The starting design is an 87-residue minibinder, two helices joined by a long loop, modelled against the gene 59 protein of a Mycobacterium phage.

Target sequence: MGRAAKRTPGYRVQNRKHKRKPCKDCVAQGLPLTRDAKYPGPRCATHHREFKAARSSTSWETRILATYGITAEEYWAIYEFQGGRCYICQRANGKRKRLSVDHDHKTGIVRGLLCTMCNKYILGWARDCIEMLQRAIDYLRKPPAVQVIGERIAPIEADKLRSQT

Starting design: NDEETEALYELKSSLREQIDEQQDRMTELYLDHENTPRPDGFPVDPDETDEDDRAFDARFGRMRGTKGRLEDLRYAVHEEIVRREAQ

In silico complex, binder last:
Amino acid sequence: MGRAAKRTPGYRVQNRKHKRKPCKDCVAQGLPLTRDAKYPGPRCATHHREFKAARSSTSWETRILATYGITAEEYWAIYEFQGGRCYICQRANGKRKRLSVDHDHKTGIVRGLLCTMCNKYILGWARDCIEMLQRAIDYLRKPPAVQVIGERIAPIEADKLRSQT
Amino acid sequence: NDEETEALYELKSSLREQIDEQQDRMTELYLDHENTPRPDGFPVDPDETDEDDRAFDARFGRMRGTKGRLEDLRYAVHEEIVRREAQ
């Protein structure tokens, strides 16, 4: 059976006589009962967002402390030190997905905060090998082909020079 | 003939521009997605994915495919130029 089930006419289509219950948290806080609970939960949209945020933050703080030994306060201190961005790319700010806490797998030392792409595809691919990363820098600055054959412009790109003259 | 070969050079140059533009659009789209907070206001762990992330990934994948096809075409145009000039 395909995913057409989400378009199945629902016996769950609301009966106009059944009014949704007031938001659980509005009731608990003594607020005006102008906001109904939103299907499928017991909270209005506002309190649902607050509830999720509190749960998500608490769980995340517990995980980074258990895994990396740093508190949320320490995480944000590192974040601020890095200018609010991934240290390597200097572009990802962690506002959608938190920057990963990175550590040296050999020493266990927490090193900083990286986006998933830099953590996985730069450091992970290089397997933290400083010498490999340095060779990549050296390669870009002083390409071995230039040393061996002199400057050779690939024919696929050579027509750019023709147009400049 | 020489006019046809010159048209191939112009096409190759145009394809380079289109490829670079596509890369710039992909980069801008990626950063906009990664740097814009969720509507509910809180970030999630890096390994958590929602429907907006999946929709972004699908769109980004299609753009990557388009860029790849433009690159393949540019290589084919170059090969045809080489073939004609080897005559």
């Amino acid at each position: 059976m395909g995913r057409a089930a989400k378009r199945t006419p629902g016996y769950r289509v609301q009966n106009r006589k059944h009014k949704r219950k007031p938001c659980k948290d509005c009731v608990a806080q003594g607020l005006p009962l102008t906001r109904d609970a939103k299907y499928p939960g017991p909270r209005c949209a506002t309190h649902h967002r607050e509830f999720k945020a509190a749960r998500s933050s608490t769980s995340w703080e517990t995980r980074i402390l258990a895994t990396y030994g740093i508190t949320a306060e320490e995480y944000w201190a590192i974040y601020e030190f890095q200018g609010g961005r991934c240290y390597i790319c200097q572009r990802a700010n962690g506002k959608r997905k938190r920057l990963s806490v990175d550590h040296d797998h050999k020493t266990g030392i927490v090193r900083g905060l990286l986006c998933t792409m830099c953590n996985k595809y730069i450091l992970g691919w290089a397997r933290d090998c400083i010498e490999m990363l340095q060779r990549a820098i050296d390669y870009l600055r002083k390409p071995p082909a230039v040393q061996v054959i002199g400057e050779r412009i690939a024919p696929i790109e050579a027509d750019k020079l023709r147009s400049q003259t | 003939n020489d006019e046809e070969t010159e048209a191939l050079y112009e096409l190759k140059s145009s394809l380079r521009e289109q490829i670079d533009e596509q890369q710039d659009r992909m980069t801008e789209l990626y950063l906009d997605h990664e740097n814009t907070p969720r509507p509910d206001g809180f970030p999630v762990d890096p390994d958590e994915t929602d429907e907006d992330d999946r929709a972004f990934d699908a769109r980004f994948g299609r753009m990557r495919g388009t860029k790849g096809r433009l690159e393949d075409l540019r290589y084919a145009v170059h090969e045809e130029i080489v073939r004609r000039e080897a005559q």

All structures and binding outcomes here are computed predictions, not measurements.

The binder's loop runs along a basic stretch of the target, Lys95 to Arg98, pairing backbone to backbone through binder Val44. The binder's Asp45, Asp50, Asp52 and Asp53 add salt bridges there. At a second patch, both binder helices meet the target between Pro155 and Lys160. Each trial alters the working design, meaning the best one so far.

Trial 1 pairs T49E with G68L, and no effect on affinity is expected. In the loop, Thr49 only grazes target Lys97, and glutamate finds no lasting partner. Position 68, in the second helix, makes no steady target contact as either residue. Neither replacement is kept.

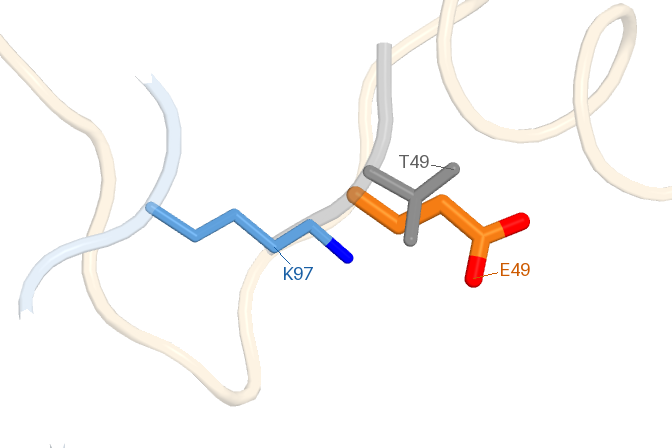
T49E beside target Lys97, with the old side chain gray, the new one orange and the target's residues blue. Dashes in these pictures mark polar contacts in a single prediction; the text counts only contacts that most of the models share.

Trial 2 makes Y30A, and scoring suggests unchanged binding. The first-helix tyrosine only brushes target Met117 and alanine loses that touch, so the ring probably contributes little. Tyr30 stays.

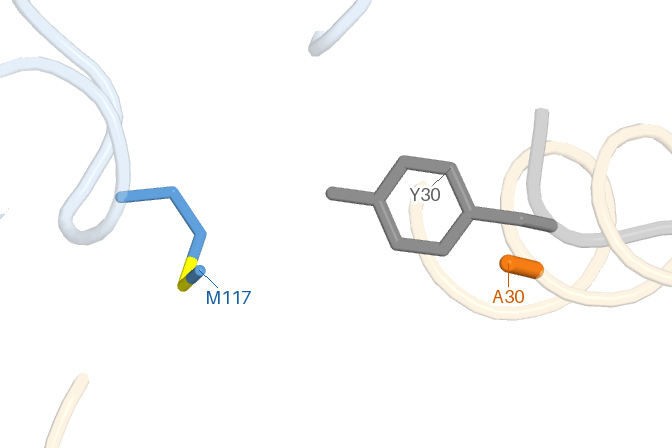
Y30A with target Met117.

Trial 3 combines H33Y, P43A and V44R, and predicted affinity is on par with the working design. Tyrosine in the first helix lies against target Arg96 and hydrogen-bonds to it, as histidine does. Both loop positions retain their hydrogen bonds to the target, plausibly because these use backbone atoms. None is carried forward.

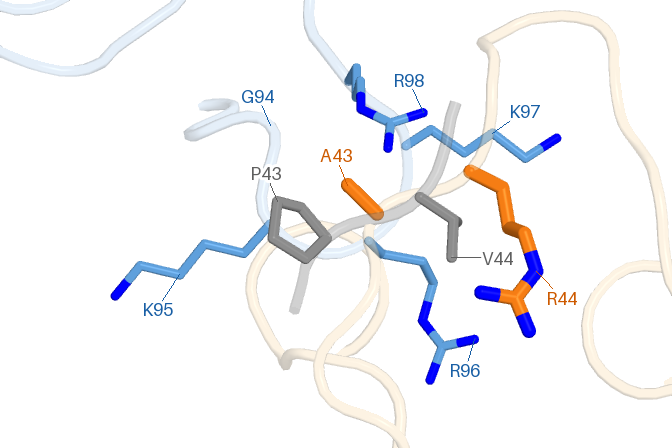
P43A and V44R along target Gly94 to Arg98.

Trial 4 introduces Y9R, which our model suggests does not affect recognition of the target. Tyr9, in the first helix, rests on target Asp159. Arginine adds a salt bridge there but also approaches target Arg162, where repulsion may cancel the gain. Tyr9 remains.

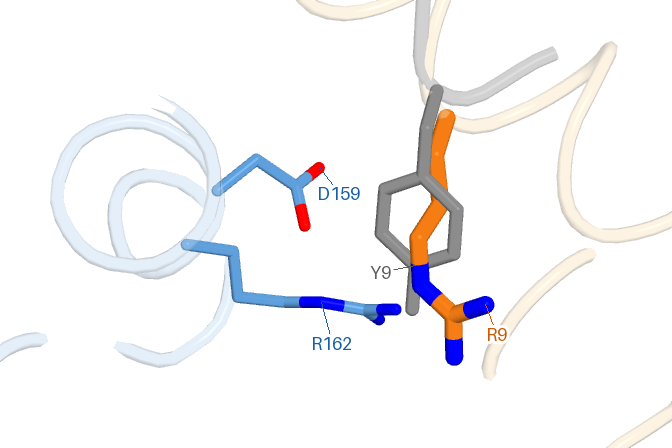
Y9R with target Asp159 and Arg162.

Trial 5 is D40N, for which weaker binding is computed. The loop's Asp40 lies against target Arg49, and asparagine keeps its shape while removing its charge. Lost attraction is a possible cause, but the variant's placement is too uncertain to tell. Asp40 is retained.

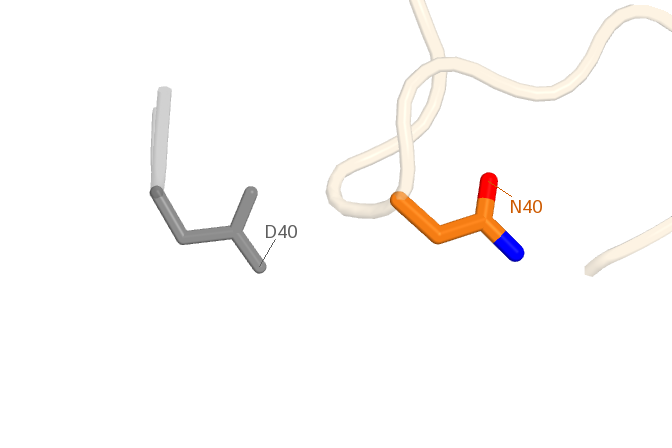
D40N with the old binder laid onto the new pose, and no target residue near enough to draw.

Trial 6 joins R38E and T49W, and the modelled grip neither tightens nor loosens. Reversing the charge at loop position 38 swaps a like-charge encounter with target Arg96 for salt bridges to target Lys52 and Arg96. However, binder Asp45 loses its bridge to target Arg98, perhaps offsetting this, and Trp49 finds no steady partner. Both are set aside.

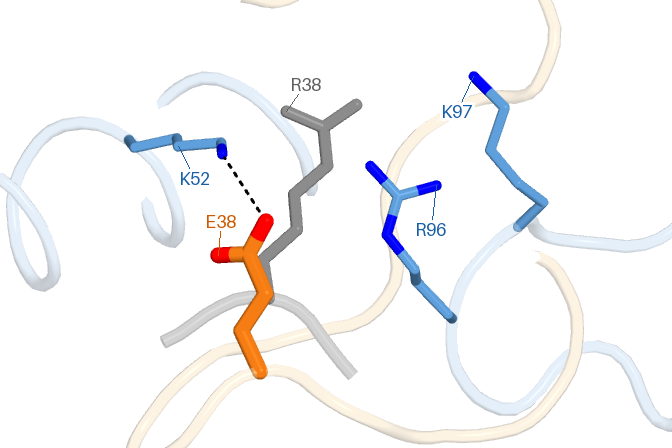
R38E with target Lys52, Arg96 and Lys97.

Trial 7 brings F42I, D52E and H78F, and the predicted effect on affinity is beneficial. In the loop, isoleucine covers target Lys52 as well as Ala53. In the second helix, the longer Glu52 keeps the salt bridge to target Arg96 and also lies against it, while Phe78 offers a less polar ring to target Pro155 and Ile156. Better packing may explain the gain, though no single replacement can be credited. All three enter the working design.

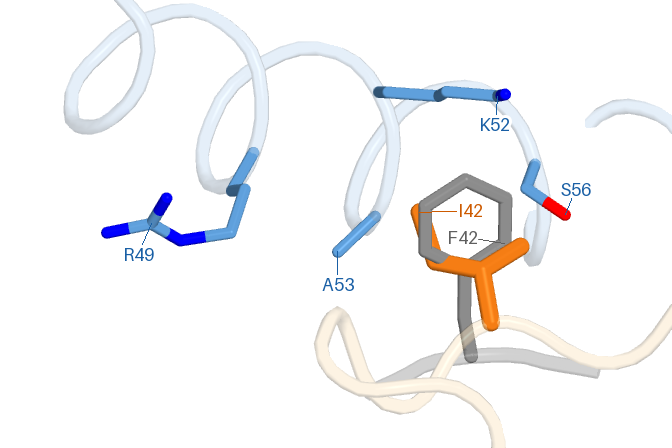
F42I among target Arg49, Lys52, Ala53 and Ser56.

Trial 8 makes F60Y and I81L, and scoring predicts better binding. Both sit in the second helix. Position 60 has no steady target contact before or after, and Leu81 gains only a glancing touch on target Leu161, so the contacts do not explain the result. Both are kept.

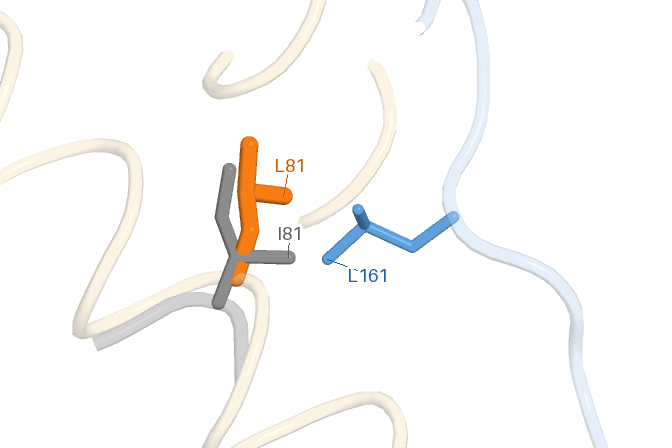
I81L with target Leu161.

Trial 9 tests N35L, whose affinity in silico roughly matches the working design. Asn35, ending the first helix, hydrogen-bonds to the backbone of target Arg91 and Asn93. Leucine's side chain cannot, but new packing elsewhere, including binder Glu34 on target Ala92, may compensate. Asn35 stays.

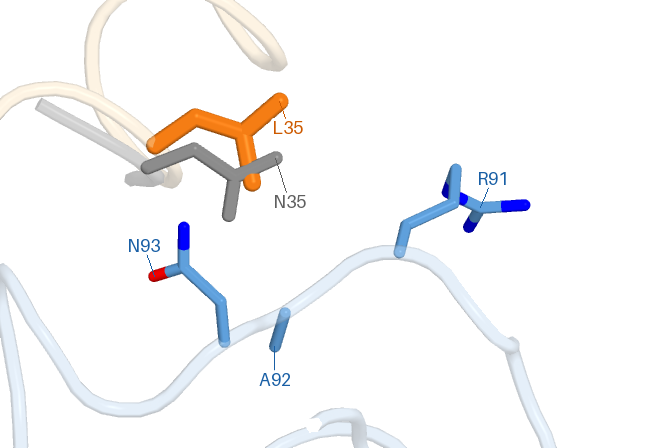
N35L beside target Arg91, Ala92 and Asn93.

Trial 10 is V82A, which our model suggests leaves recognition as it is. Either side chain at this second-helix position merely skims target Leu161, consistent with a peripheral role. Val82 remains.

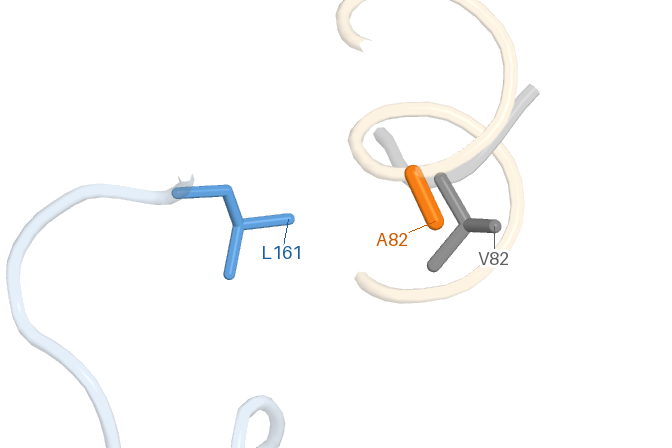
V82A with target Leu161.

Trial 11 combines I42R, V44Q and E52A, and the computed binding is weaker. Arg42 trades target Lys52 and Ala53 for Ser56. Gln44 preserves the backbone pairing but stops leaning on target Lys97, and Ala52 gives up the salt bridge to target Arg96. The binder also becomes more positive beside a basic surface. Any of these could contribute, and all three are dropped.

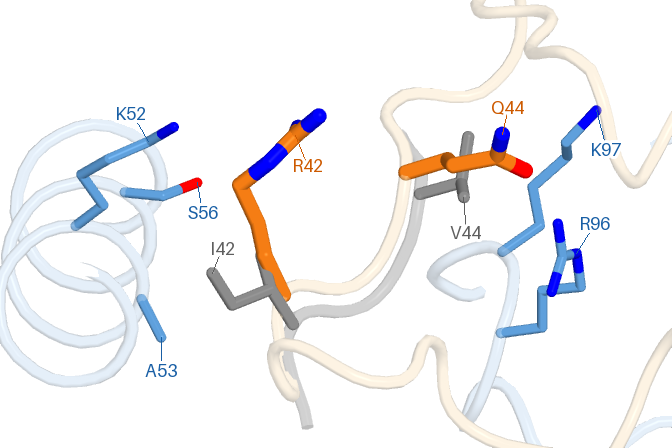
V44Q and I42R with target Lys52, Ala53, Ser56, Arg96 and Lys97.

Trial 12 pairs R16Y with I42D, and the predicted grip loosens. In the first helix, Arg16's salt bridge to target Glu157 gives way to packing and hydrogen bonds from tyrosine. In the loop, the short, charged Asp42 loses target Lys52 and Ala53 and scarcely reaches Ser57. Either loss could be responsible, and neither replacement is kept.

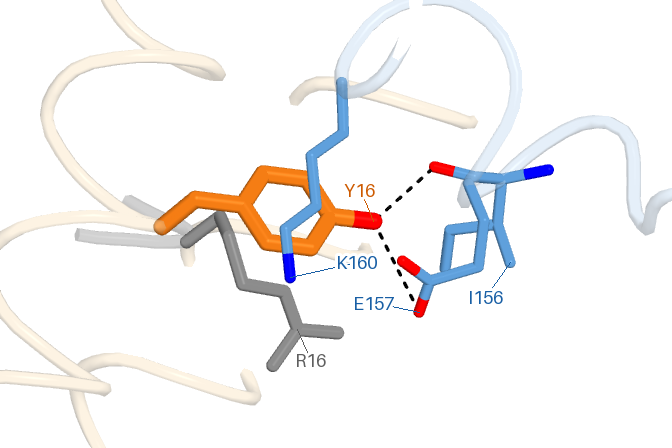
R16Y with target Ile156, Glu157 and Lys160.

Trial 13 brings P43S, P46T and F78Y, and the expected effect on affinity is detrimental. Ser43 adds hydrogen bonds to the backbone of target Gly94 and Lys95, and Tyr78 extends to target Leu161. Thr46, however, loses proline's seat on target Arg98 and Ser100. Proline restricts backbone motion, so removing two might also make the loop costlier to order. The working design stands.

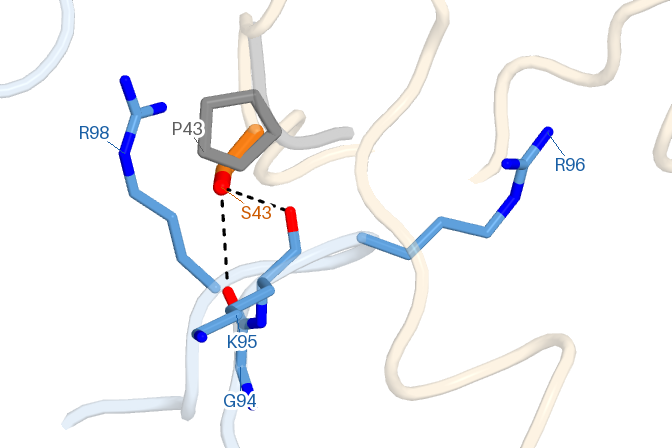
P43S with target Gly94, Lys95, Arg96 and Arg98.

Trial 14 makes D53W, and scoring predicts unchanged binding. Asp53, early in the second helix, bridges to target Arg96 and Lys97, whereas tryptophan holds no steady contact. Those bridges may be dispensable, or balanced by new packing of binder Asp45 and Pro46 on target Trp60. The aspartate stays.

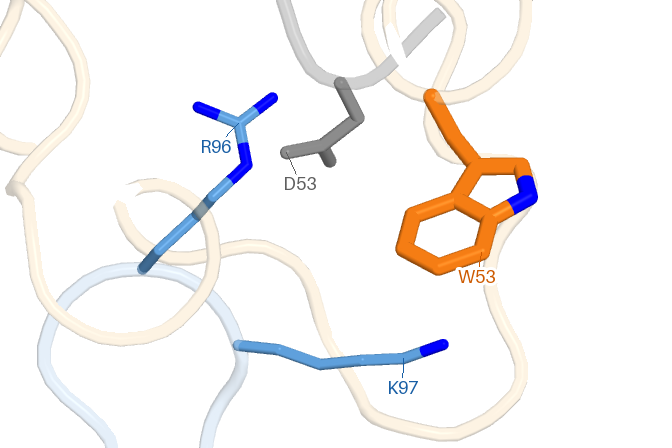
D53W with target Arg96 and Lys97.

Trial 15 tests T27D, and affinity in silico improves over the working design. Thr27, in the first helix, lightly touches target Arg91, while aspartate has no lasting contact. The contacts offer no explanation, although longer-range attraction to the basic surface is possible. T27D is carried forward.

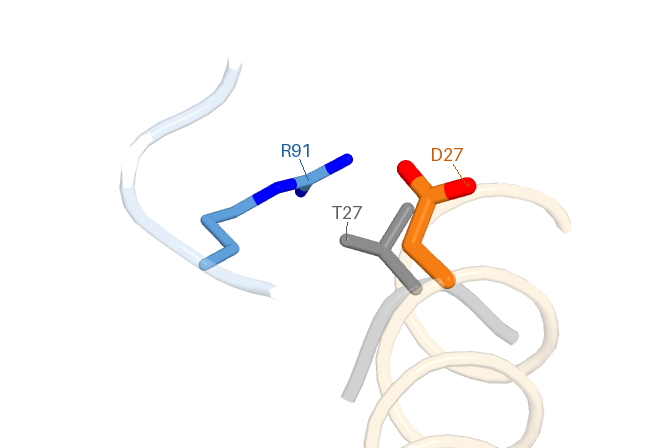
T27D with target Arg91.

Trial 16 joins I42E and V44S, which our model suggests do not alter recognition. Unlike the aspartate tried earlier, the longer Glu42 still reaches target Ala53, and it forms a salt bridge to target Arg98. Ser44 keeps the backbone pairing but leaves target Lys97. Gains and losses may balance, and neither is adopted.

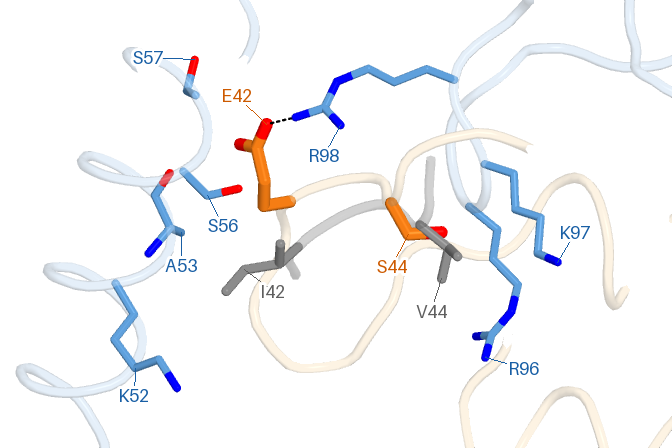
I42E and V44S with target Lys52, Ala53, Ser56, Ser57 and Arg96 to Arg98.

Trial 17 combines E6Q, E34W and E85Q, and far weaker binding is computed. In the working design, first-helix Glu6 pairs with target Lys160, Glu34 rests on target Ala92, and second-helix Glu85 pairs with target Arg162. The variant cannot be placed reliably, so lost negative charge and tryptophan's bulk are only candidate causes. All three glutamates remain.

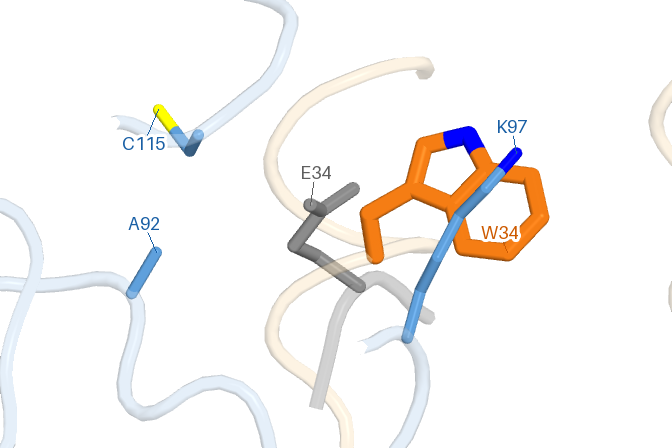
E34W with target Ala92, Lys97 and Cys115.

Trial 18 is V44L, and the modelled grip tightens slightly. Like valine, leucine pairs its backbone with target Arg96 and Arg98 and lies against Lys97. Nearby, binder Pro43 gains a backbone hydrogen bond to target Arg98 and binder Asp45 meets target Trp60, although binder Glu85 loses target Arg162. The loop may simply sit a little better. V44L is kept.

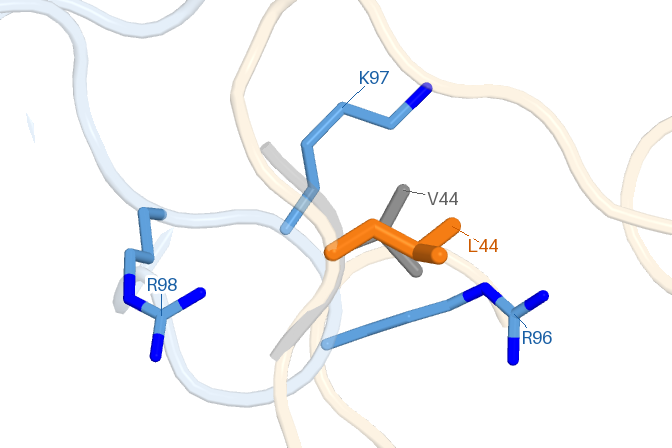
V44L against target Arg96, Lys97 and Arg98.

The best design overall carries T27D, F42I, V44L, D52E, F60Y, H78F and I81L. It is predicted to bind far better than the start, with moderate confidence in its modelled interface.

Final design: NDEETEALYELKSSLREQIDEQQDRMDELYLDHENTPRPDGIPLDPDETDEEDRAFDARYGRMRGTKGRLEDLRYAVFEELVRREAQ

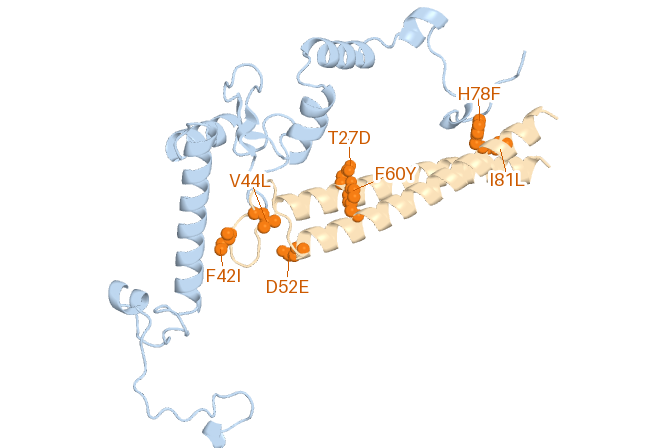
The whole final complex, with the target pale blue, the binder pale orange and the side chains that differ from the start as orange spheres.

The predictions favor an acidic binder whose loop pairs with the backbone of target Arg96 and Arg98. That pairing survives every replacement tried at binder position 44, where leucine has a slight edge over valine. Around it, binder Asp45, Asp50, Glu52 and Asp53 meet the target's positive charges, though Asp53 can be exchanged without evident cost and extra acids do not always help. Binder position 42 appears to need a side chain that reaches target Ala53, as isoleucine does.

At the second patch, the favored design sets binder Tyr75 and Phe78 against nonpolar target Ile156, binder Arg16 and Arg74 against target Glu157, and binder Glu6 against target Lys160. The predictions argue against asparagine at binder position 40. Less certainly, because the replacements come in groups, they discourage stripping the binder's helices of glutamates, giving up the Arg16 salt bridge, placing arginine or aspartate at position 42, or removing Pro43 and Pro46 together.